# A nanobody and the surface of a cystatin domain

The target is a cystatin domain-containing protein. Its binding site is a stretch of β-sheet with exposed leucine and isoleucine side chains among polar neighbours, bordered by loops that carry aromatic and charged residues. The binder is a nanobody (VHH) of 117 residues.

Target sequence: MSLFVGGWSKFRAVEEEDLKVFNEAVGMLKGVDYKPLIVSTQVVAGTNFKFICNATSVTNPPHNYLAEIIVFKPLPCDEHNATITSINIIK

Starting nanobody: QLQLVESGGGLVQAGGSLRLSCTASGSSVLMGWFRQGPGKEREFVASITVDNGRTYYVDSVKGRFTISRDNAKNTLYLQMNSLKSEDTAVYYCAAITAYDTDVEFHWGKGTRVTVSS

Computed backbone of the complex, before any changes:
Amino acid sequence: MSLFVGGWSKFRAVEEEDLKVFNEAVGMLKGVDYKPLIVSTQVVAGTNFKFICNATSVTNPPHNYLAEIIVFKPLPCDEHNATITSINIIK
Amino acid sequence: QLQLVESGGGLVQAGGSLRLSCTASGSSVLMGWFRQGPGKEREFVASITVDNGRTYYVDSVKGRFTISRDNAKNTLYLQMNSLKSEDTAVYYCAAITAYDTDVEFHWGKGTRVTVSS
């Protein structure tokens, strides 16, 4: 585990501050409702968040599955919002 | 490898109750229940975080189903009340394990629930 580009934390339940980051990055998406359940973080120049989410498609009928969403939150001194790095379906 | 063994399925009349159990052979970070109805895709039902017991339910079961976990027995439960015919399905126990950055998803073999009207 590297000190500054290295390890992901142990997974834990999503807390209020994690949810703020999640919604900043994911809240504008359409077509699927994601509910983050657990999260792991990695310190970089900023923070990477790995969320495991329940996903419900906005279809008729809806499909429910689990997804991994990685979000990058820049350092506070940067002017950029959190962004999605990847979305993967967990099989 | 993590093994998940479900039990508690059966035939029940509409309006009735049933409790499902799932015993896990090892530790995980998230456990939950999925179900697959006849001719349908598998769908998420409910989940519970292992560290603090936070629960989530799909809307169709809220107020009727309760997920819980006994840490000492490493056993997951689903209490199903006010059952409807549309709850008929094979119910699968599921767990997520994590090693460093890797996440693995594990399924049980399922237990059948039939709700007669």

Residues are numbered sequentially along each chain, without an antibody numbering scheme. All structures, and all verdicts on whether binding rises, falls or holds, are computed rather than measured.

1. Swapping in tyrosine in place of the binder's Asp51 is predicted to leave the nanobody a weaker binder than the starting design. The aspartate forms a hydrogen bond to the backbone of target Ala13, whereas the tyrosine cannot be placed with confidence. A short carboxylate is a good partner for an exposed backbone amide, and a bulky, uncharged ring plausibly suits this loop less well. The starting design remains the running best.

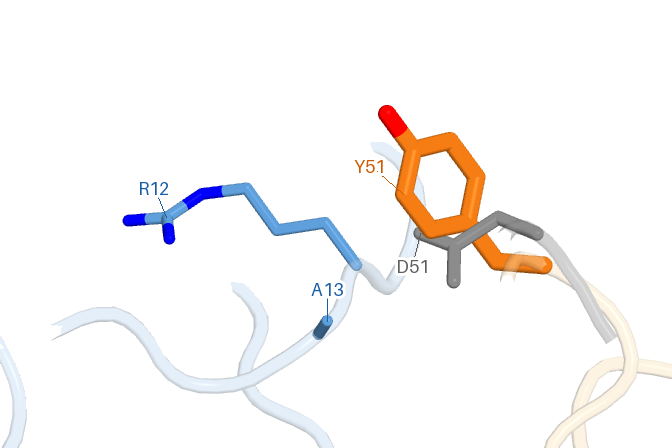
Tyrosine (orange) in place of binder Asp51 (gray), with target Arg12 and Ala13 in blue. These views use one predicted model apiece and draw its polar contacts as dashes; the text counts only contacts that most of the models share.

2. With glutamate in place of the binder's Asp51, the target is expected to be engaged about as well as by the running best. The longer side chain gives up the hydrogen bond and only grazes target Phe11, Arg12 and Ala13. That bond therefore seems dispensable when the negative charge is kept, perhaps because target Arg12 lies nearby. The substitution is not adopted.

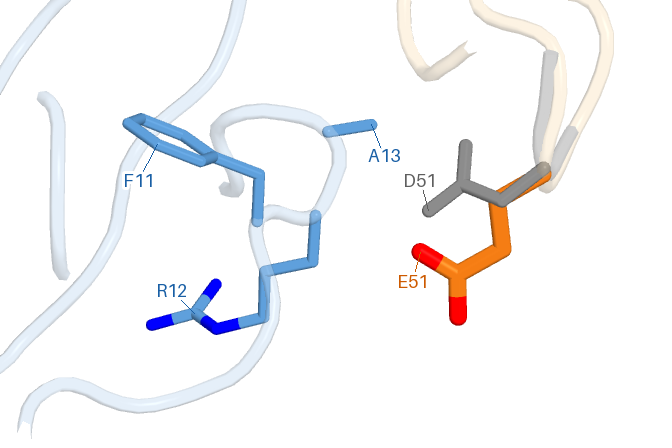
Glutamate in place of binder Asp51, beside target Phe11, Arg12 and Ala13.

3. The candidate with valine in place of the binder's Ile96 is predicted to bind about as well as the running best. Isoleucine makes only marginal contact with target Ile52 and Leu66, and valine, one carbon smaller, makes no lasting contact at all. There appears to be little to lose here, and Ile96 stays.

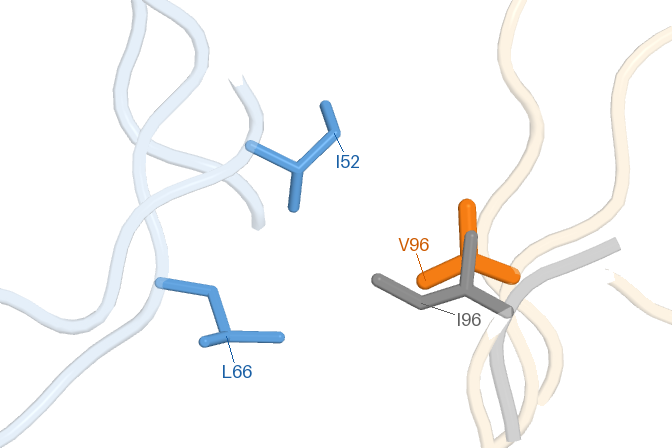
Valine in place of binder Ile96, with target Ile52 and Leu66.

4. Introduce histidine in place of the binder's Tyr56 and the computed result is no real shift in binding. Tyrosine lies against target Lys35, Leu37 and Asn54, while the position of the histidine is uncertain. The contacts do not explain why the exchange is tolerated. The running best keeps its tyrosine.

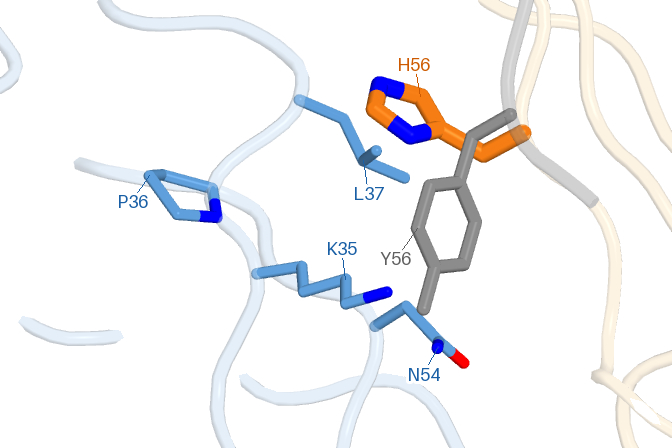
Histidine in place of binder Tyr56, with target Lys35, Pro36, Leu37 and Asn54.

5. Here asparagine in place of the binder's Thr49 is examined. Predicted binding is essentially unaffected. Both side chains rest against target Ile38, so one modest polar residue seems to stand in for another beside this hydrophobic group. The candidate is set aside.

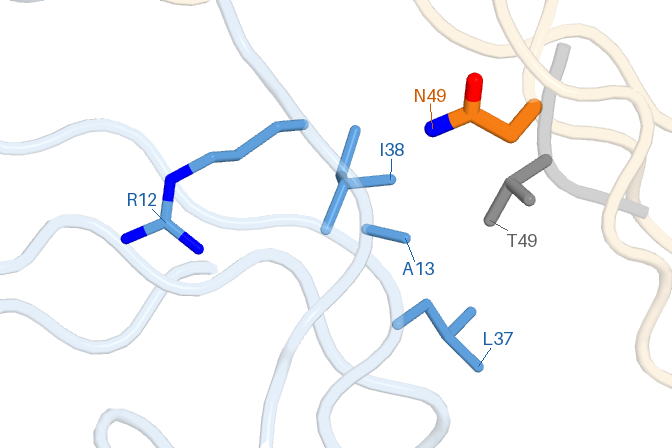
Asparagine in place of binder Thr49, near target Arg12, Ala13, Leu37 and Ile38.

6. Once leucine is put in place of the binder's Ser47, the modelled interaction is preserved much as in the running best. Serine scarcely reaches target Leu37, whereas leucine packs against it, and binder Glu41 gains packing with target His63. At the same time, binder Tyr56 loses its packing with target Lys35 and Asn54. The gains and losses may simply cancel, and Ser47 is retained.

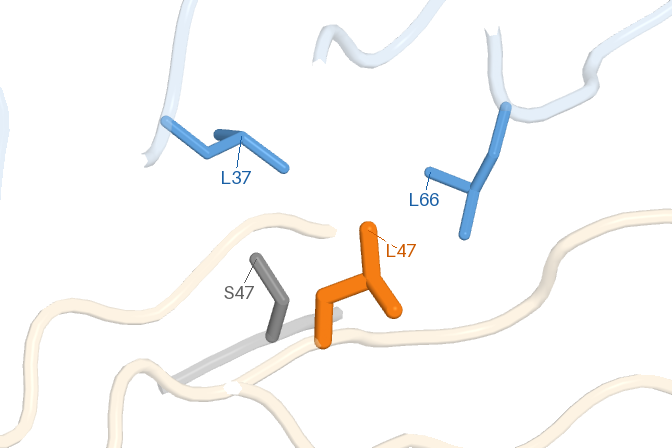
Leucine in place of binder Ser47, with target Leu37 and Leu66.

7. Swapping in glutamate in place of the binder's Thr101 is expected to give an about equally good binder. Either residue lies against target Trp8 and forms a hydrogen bond to target Lys50 through its own backbone. A main-chain bond needs no particular side chain, which may account for the indifference, and the added carboxylate makes no salt bridge with the lysine. The running best is unchanged.

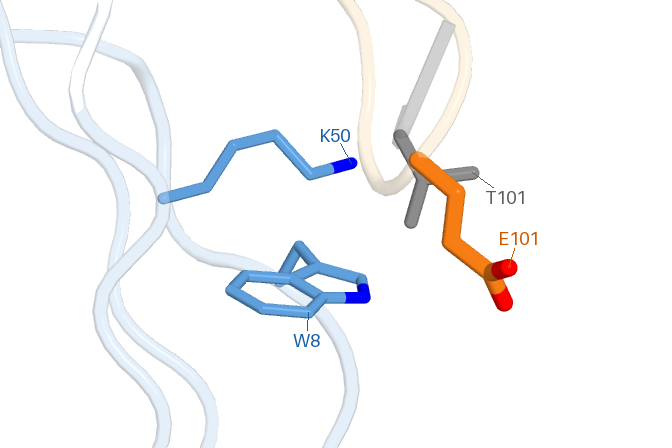
Glutamate in place of binder Thr101, with target Trp8 and Lys50.

8. With isoleucine in place of the binder's Phe105, the target is predicted to be engaged far better than by the running best. Phenylalanine contacts target Leu66 and Ile90. Isoleucine keeps only the contact with Ile90, and elsewhere binder Glu43 gains a hydrogen bond to target His63. A compact branched side chain may let the two surfaces settle together more comfortably than a rigid ring does, although the contacts alone do not explain so large a gain. This candidate becomes the running best.

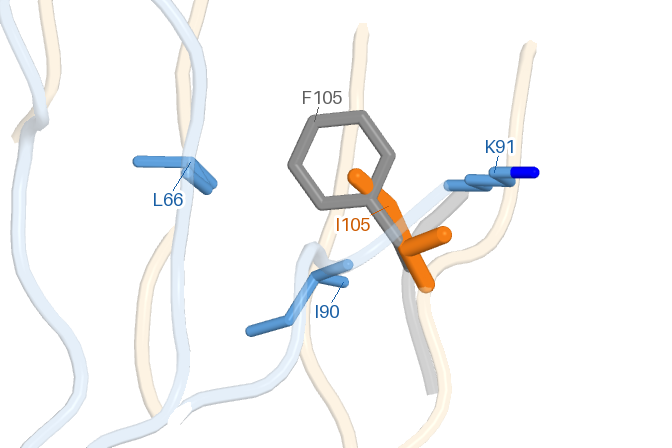
Isoleucine in place of binder Phe105, with target Leu66, Ile90 and Lys91.

9. The candidate with glycine in place of the binder's Leu30 is computed to bind far worse. Leucine sits against target Ile38, pairing two aliphatic side chains, and no reliable placement emerges for the glycine. Removing the side chain probably uncovers hydrophobic surface on the target and may also loosen the binder's loop. Leu30 is kept.

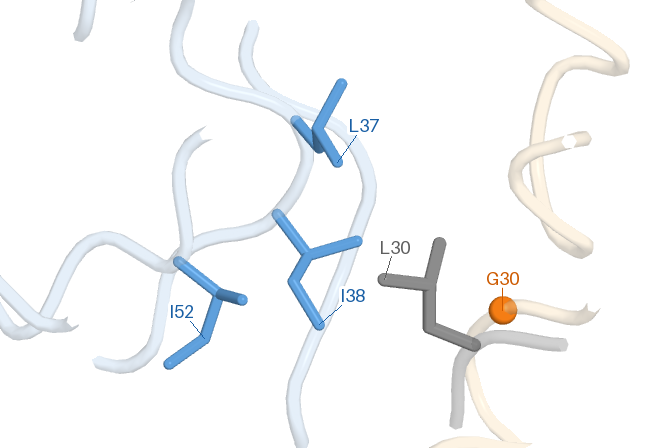
Glycine in place of binder Leu30, with target Leu37, Ile38 and Ile52.

10. Introduce alanine in place of the binder's Thr49 and what follows is a large improvement in predicted binding. In the running best, threonine presses on target Ala13 and Ile38, both of which alanine only brushes. Binder Asp51 now packs against target Ala13, while the hydrogen bond from binder Glu43 to target His63 disappears. Since asparagine at position 49 made no difference, a reasonable inference is that a smaller, nonpolar residue leaves room for Asp51 to approach the loop, or avoids burying a polar group against the target's isoleucine. Ala49 joins Ile105 in the running best.

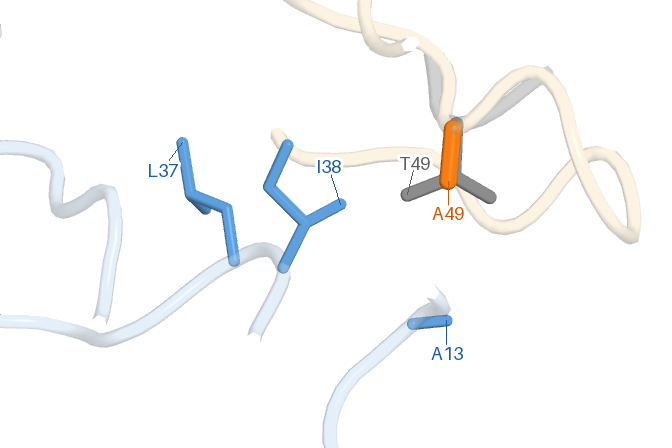
Alanine in place of binder Thr49, with target Ala13, Leu37 and Ile38.

11. Here glycine in place of the binder's Asp51 is examined. Modelled binding is greatly diminished. The aspartate by now lies against target Arg12 and Ala13 as well as bonding to the Ala13 backbone, and glycine holds no stable contact with the target. The effect also extends across the site: binder Phe44 loses its main-chain hydrogen bond with target Asn64 and its packing against target Tyr65, and binder Val58 parts from target Asn64. This suggests that the side chain at position 51 helps to seat the whole nanobody. Asp51 stays.

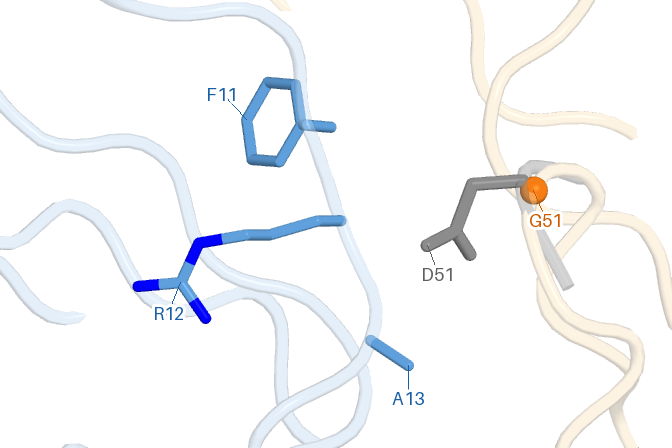
Glycine in place of binder Asp51, with target Phe11, Arg12 and Ala13.

12. Once serine is put in place of the binder's Ala98, the interaction is expected to hold at about the level of the running best. Both small residues lie against target Phe11, and the added hydroxyl finds no hydrogen-bond partner on the target. Either seems to fit the space, and alanine is retained.

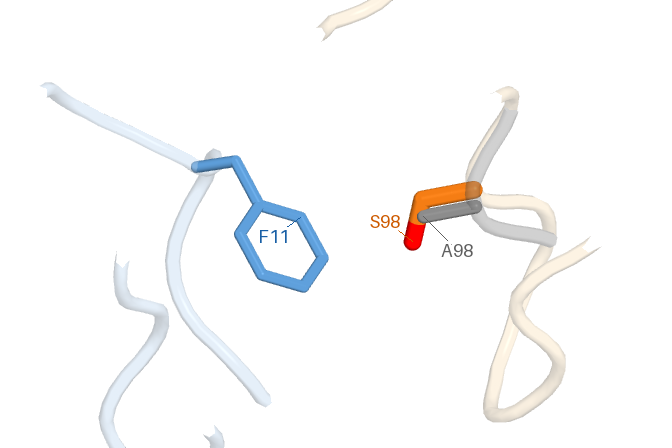
Serine in place of binder Ala98, beside target Phe11.

13. Swapping in glycine in place of the binder's Thr101 is predicted to make the nanobody a stronger binder. In the running best, threonine no longer packs against target Trp8 and offers only its backbone hydrogen bond to target Lys50, which glycine preserves. The unchanged contacts do not explain the gain. Glycine may let the loop adopt a backbone geometry that is less comfortable for both threonine and glutamate. Gly101 is carried forward with Ala49 and Ile105.

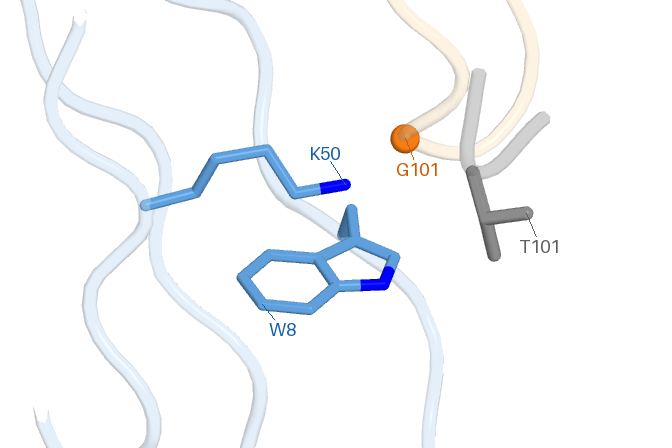
Glycine in place of binder Thr101, with target Trp8 and Lys50.

14. With tyrosine in place of the binder's Ser47, the target is computed to be engaged less well than by the running best. Where serine only skims target Leu37, tyrosine packs against target Leu37, Asn54 and Leu66 and forms a hydrogen bond to Asn54. Binder Leu30, Ile96 and Val103 also gain contacts with target Leu37, Leu66 and Ile90, respectively. However, binder Phe44 loses its main-chain bond with target Asn64 and its packing against target Tyr65 and Leu66. The new ring seems to win its contacts by displacing a more valuable neighbour, and it is not adopted.

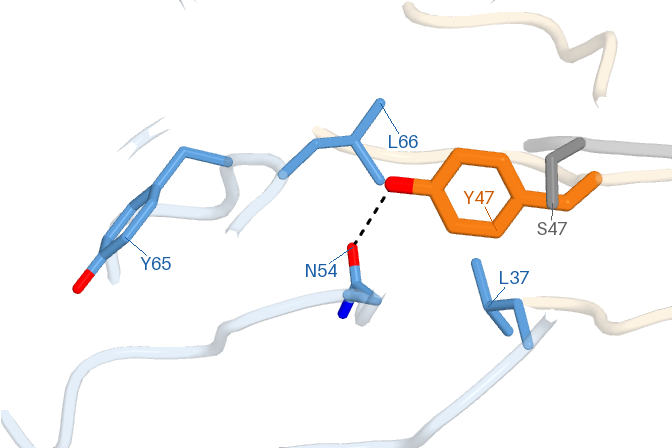
Tyrosine in place of binder Ser47, with target Leu37, Asn54, Tyr65 and Leu66.

15. The candidate with isoleucine in place of the binder's Asp51 is expected to bind worse. The aspartate's packing against target Arg12 and Ala13, and its hydrogen bond to the Ala13 backbone, give way to glancing contact with target Phe11 and Ala13. Isoleucine has neither a charge nor a side-chain acceptor, and the result fits a preference for an acidic residue at this loop. Asp51 is again retained.

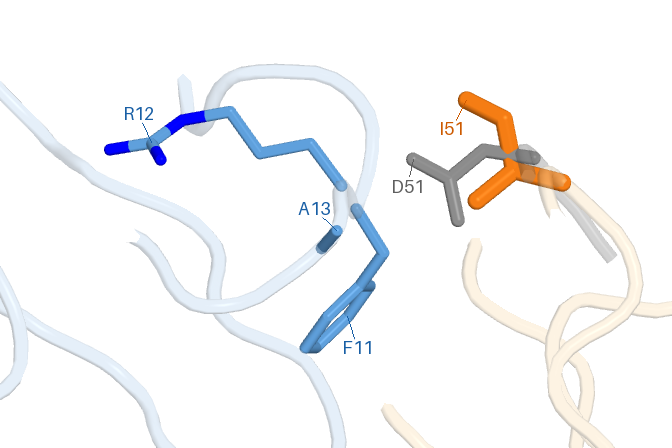
Isoleucine in place of binder Asp51, with target Phe11, Arg12 and Ala13.

16. Introduce lysine in place of the binder's Ser47 and the prediction is a steep decline in binding. Serine makes slight contact with target Leu37, but the lysine has no dependable modelled position, so any explanation is tentative. Leucine was tolerated here in an earlier background and tyrosine was not, which suggests limited room. Lysine may add the cost of stripping water from a charge beside a hydrophobic surface. Ser47 remains.

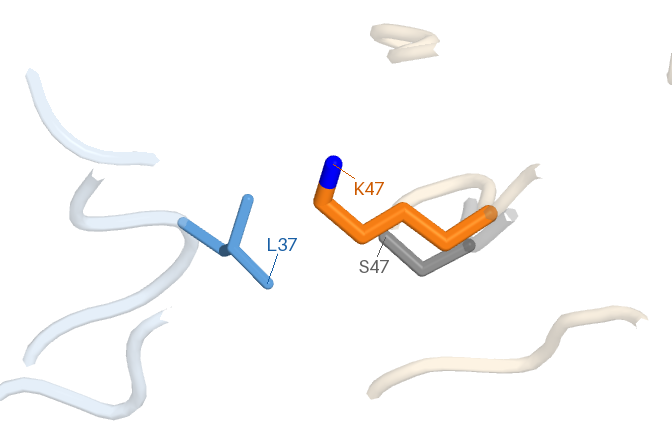
Lysine in place of binder Ser47, beside target Leu37.

The best design overall is candidate 13, which carries alanine in place of Thr49, glycine in place of Thr101 and isoleucine in place of Phe105. It is predicted to bind far better than the starting nanobody, and its interface is modelled with confidence.

Final nanobody: QLQLVESGGGLVQAGGSLRLSCTASGSSVLMGWFRQGPGKEREFVASIAVDNGRTYYVDSVKGRFTISRDNAKNTLYLQMNSLKSEDTAVYYCAAITAYDGDVEIHWGKGTRVTVSS

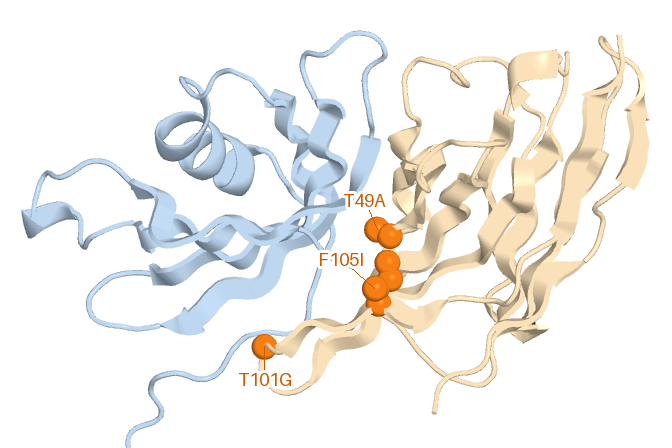
The whole final complex, with the target in pale blue, the binder in pale orange and the side chains that differ from the start as orange spheres.

Against this target, the predictions favor a hydrophobic centre with polar contacts around it. Binder Val29 and Leu30 cover target Ile38, while binder Val29, Ala98 and Val103 gather around target Phe11. Binder Phe34 and Phe44 meet target Leu66, and Phe44 also pairs its backbone with that of target Asn64. Among the polar contacts, binder Asp51 and Arg54 hold the target loop from Arg12 to Glu15, binder Glu41 bonds to target His63, and binder Tyr56 bonds to target Asn54. Several of these binder positions are never varied, so their importance rests on the modelled structure alone.

Where alternatives are compared, the predictions favor a binder that keeps leucine at 30 and an acidic residue at 51. They prefer small alanine at 49, flexible glycine at 101 and isoleucine over phenylalanine at 105, where it meets target Ile90 and Lys91. Serine suffices at 47, and the conservative substitutions tried at 56, 96 and 98 make little difference. The choices to avoid are glycine at 30, glycine or a bulky uncharged residue at 51, and tyrosine or lysine at 47. Extra contacts bring no predicted benefit when they come at the expense of those already made by binder Phe44 or Tyr56.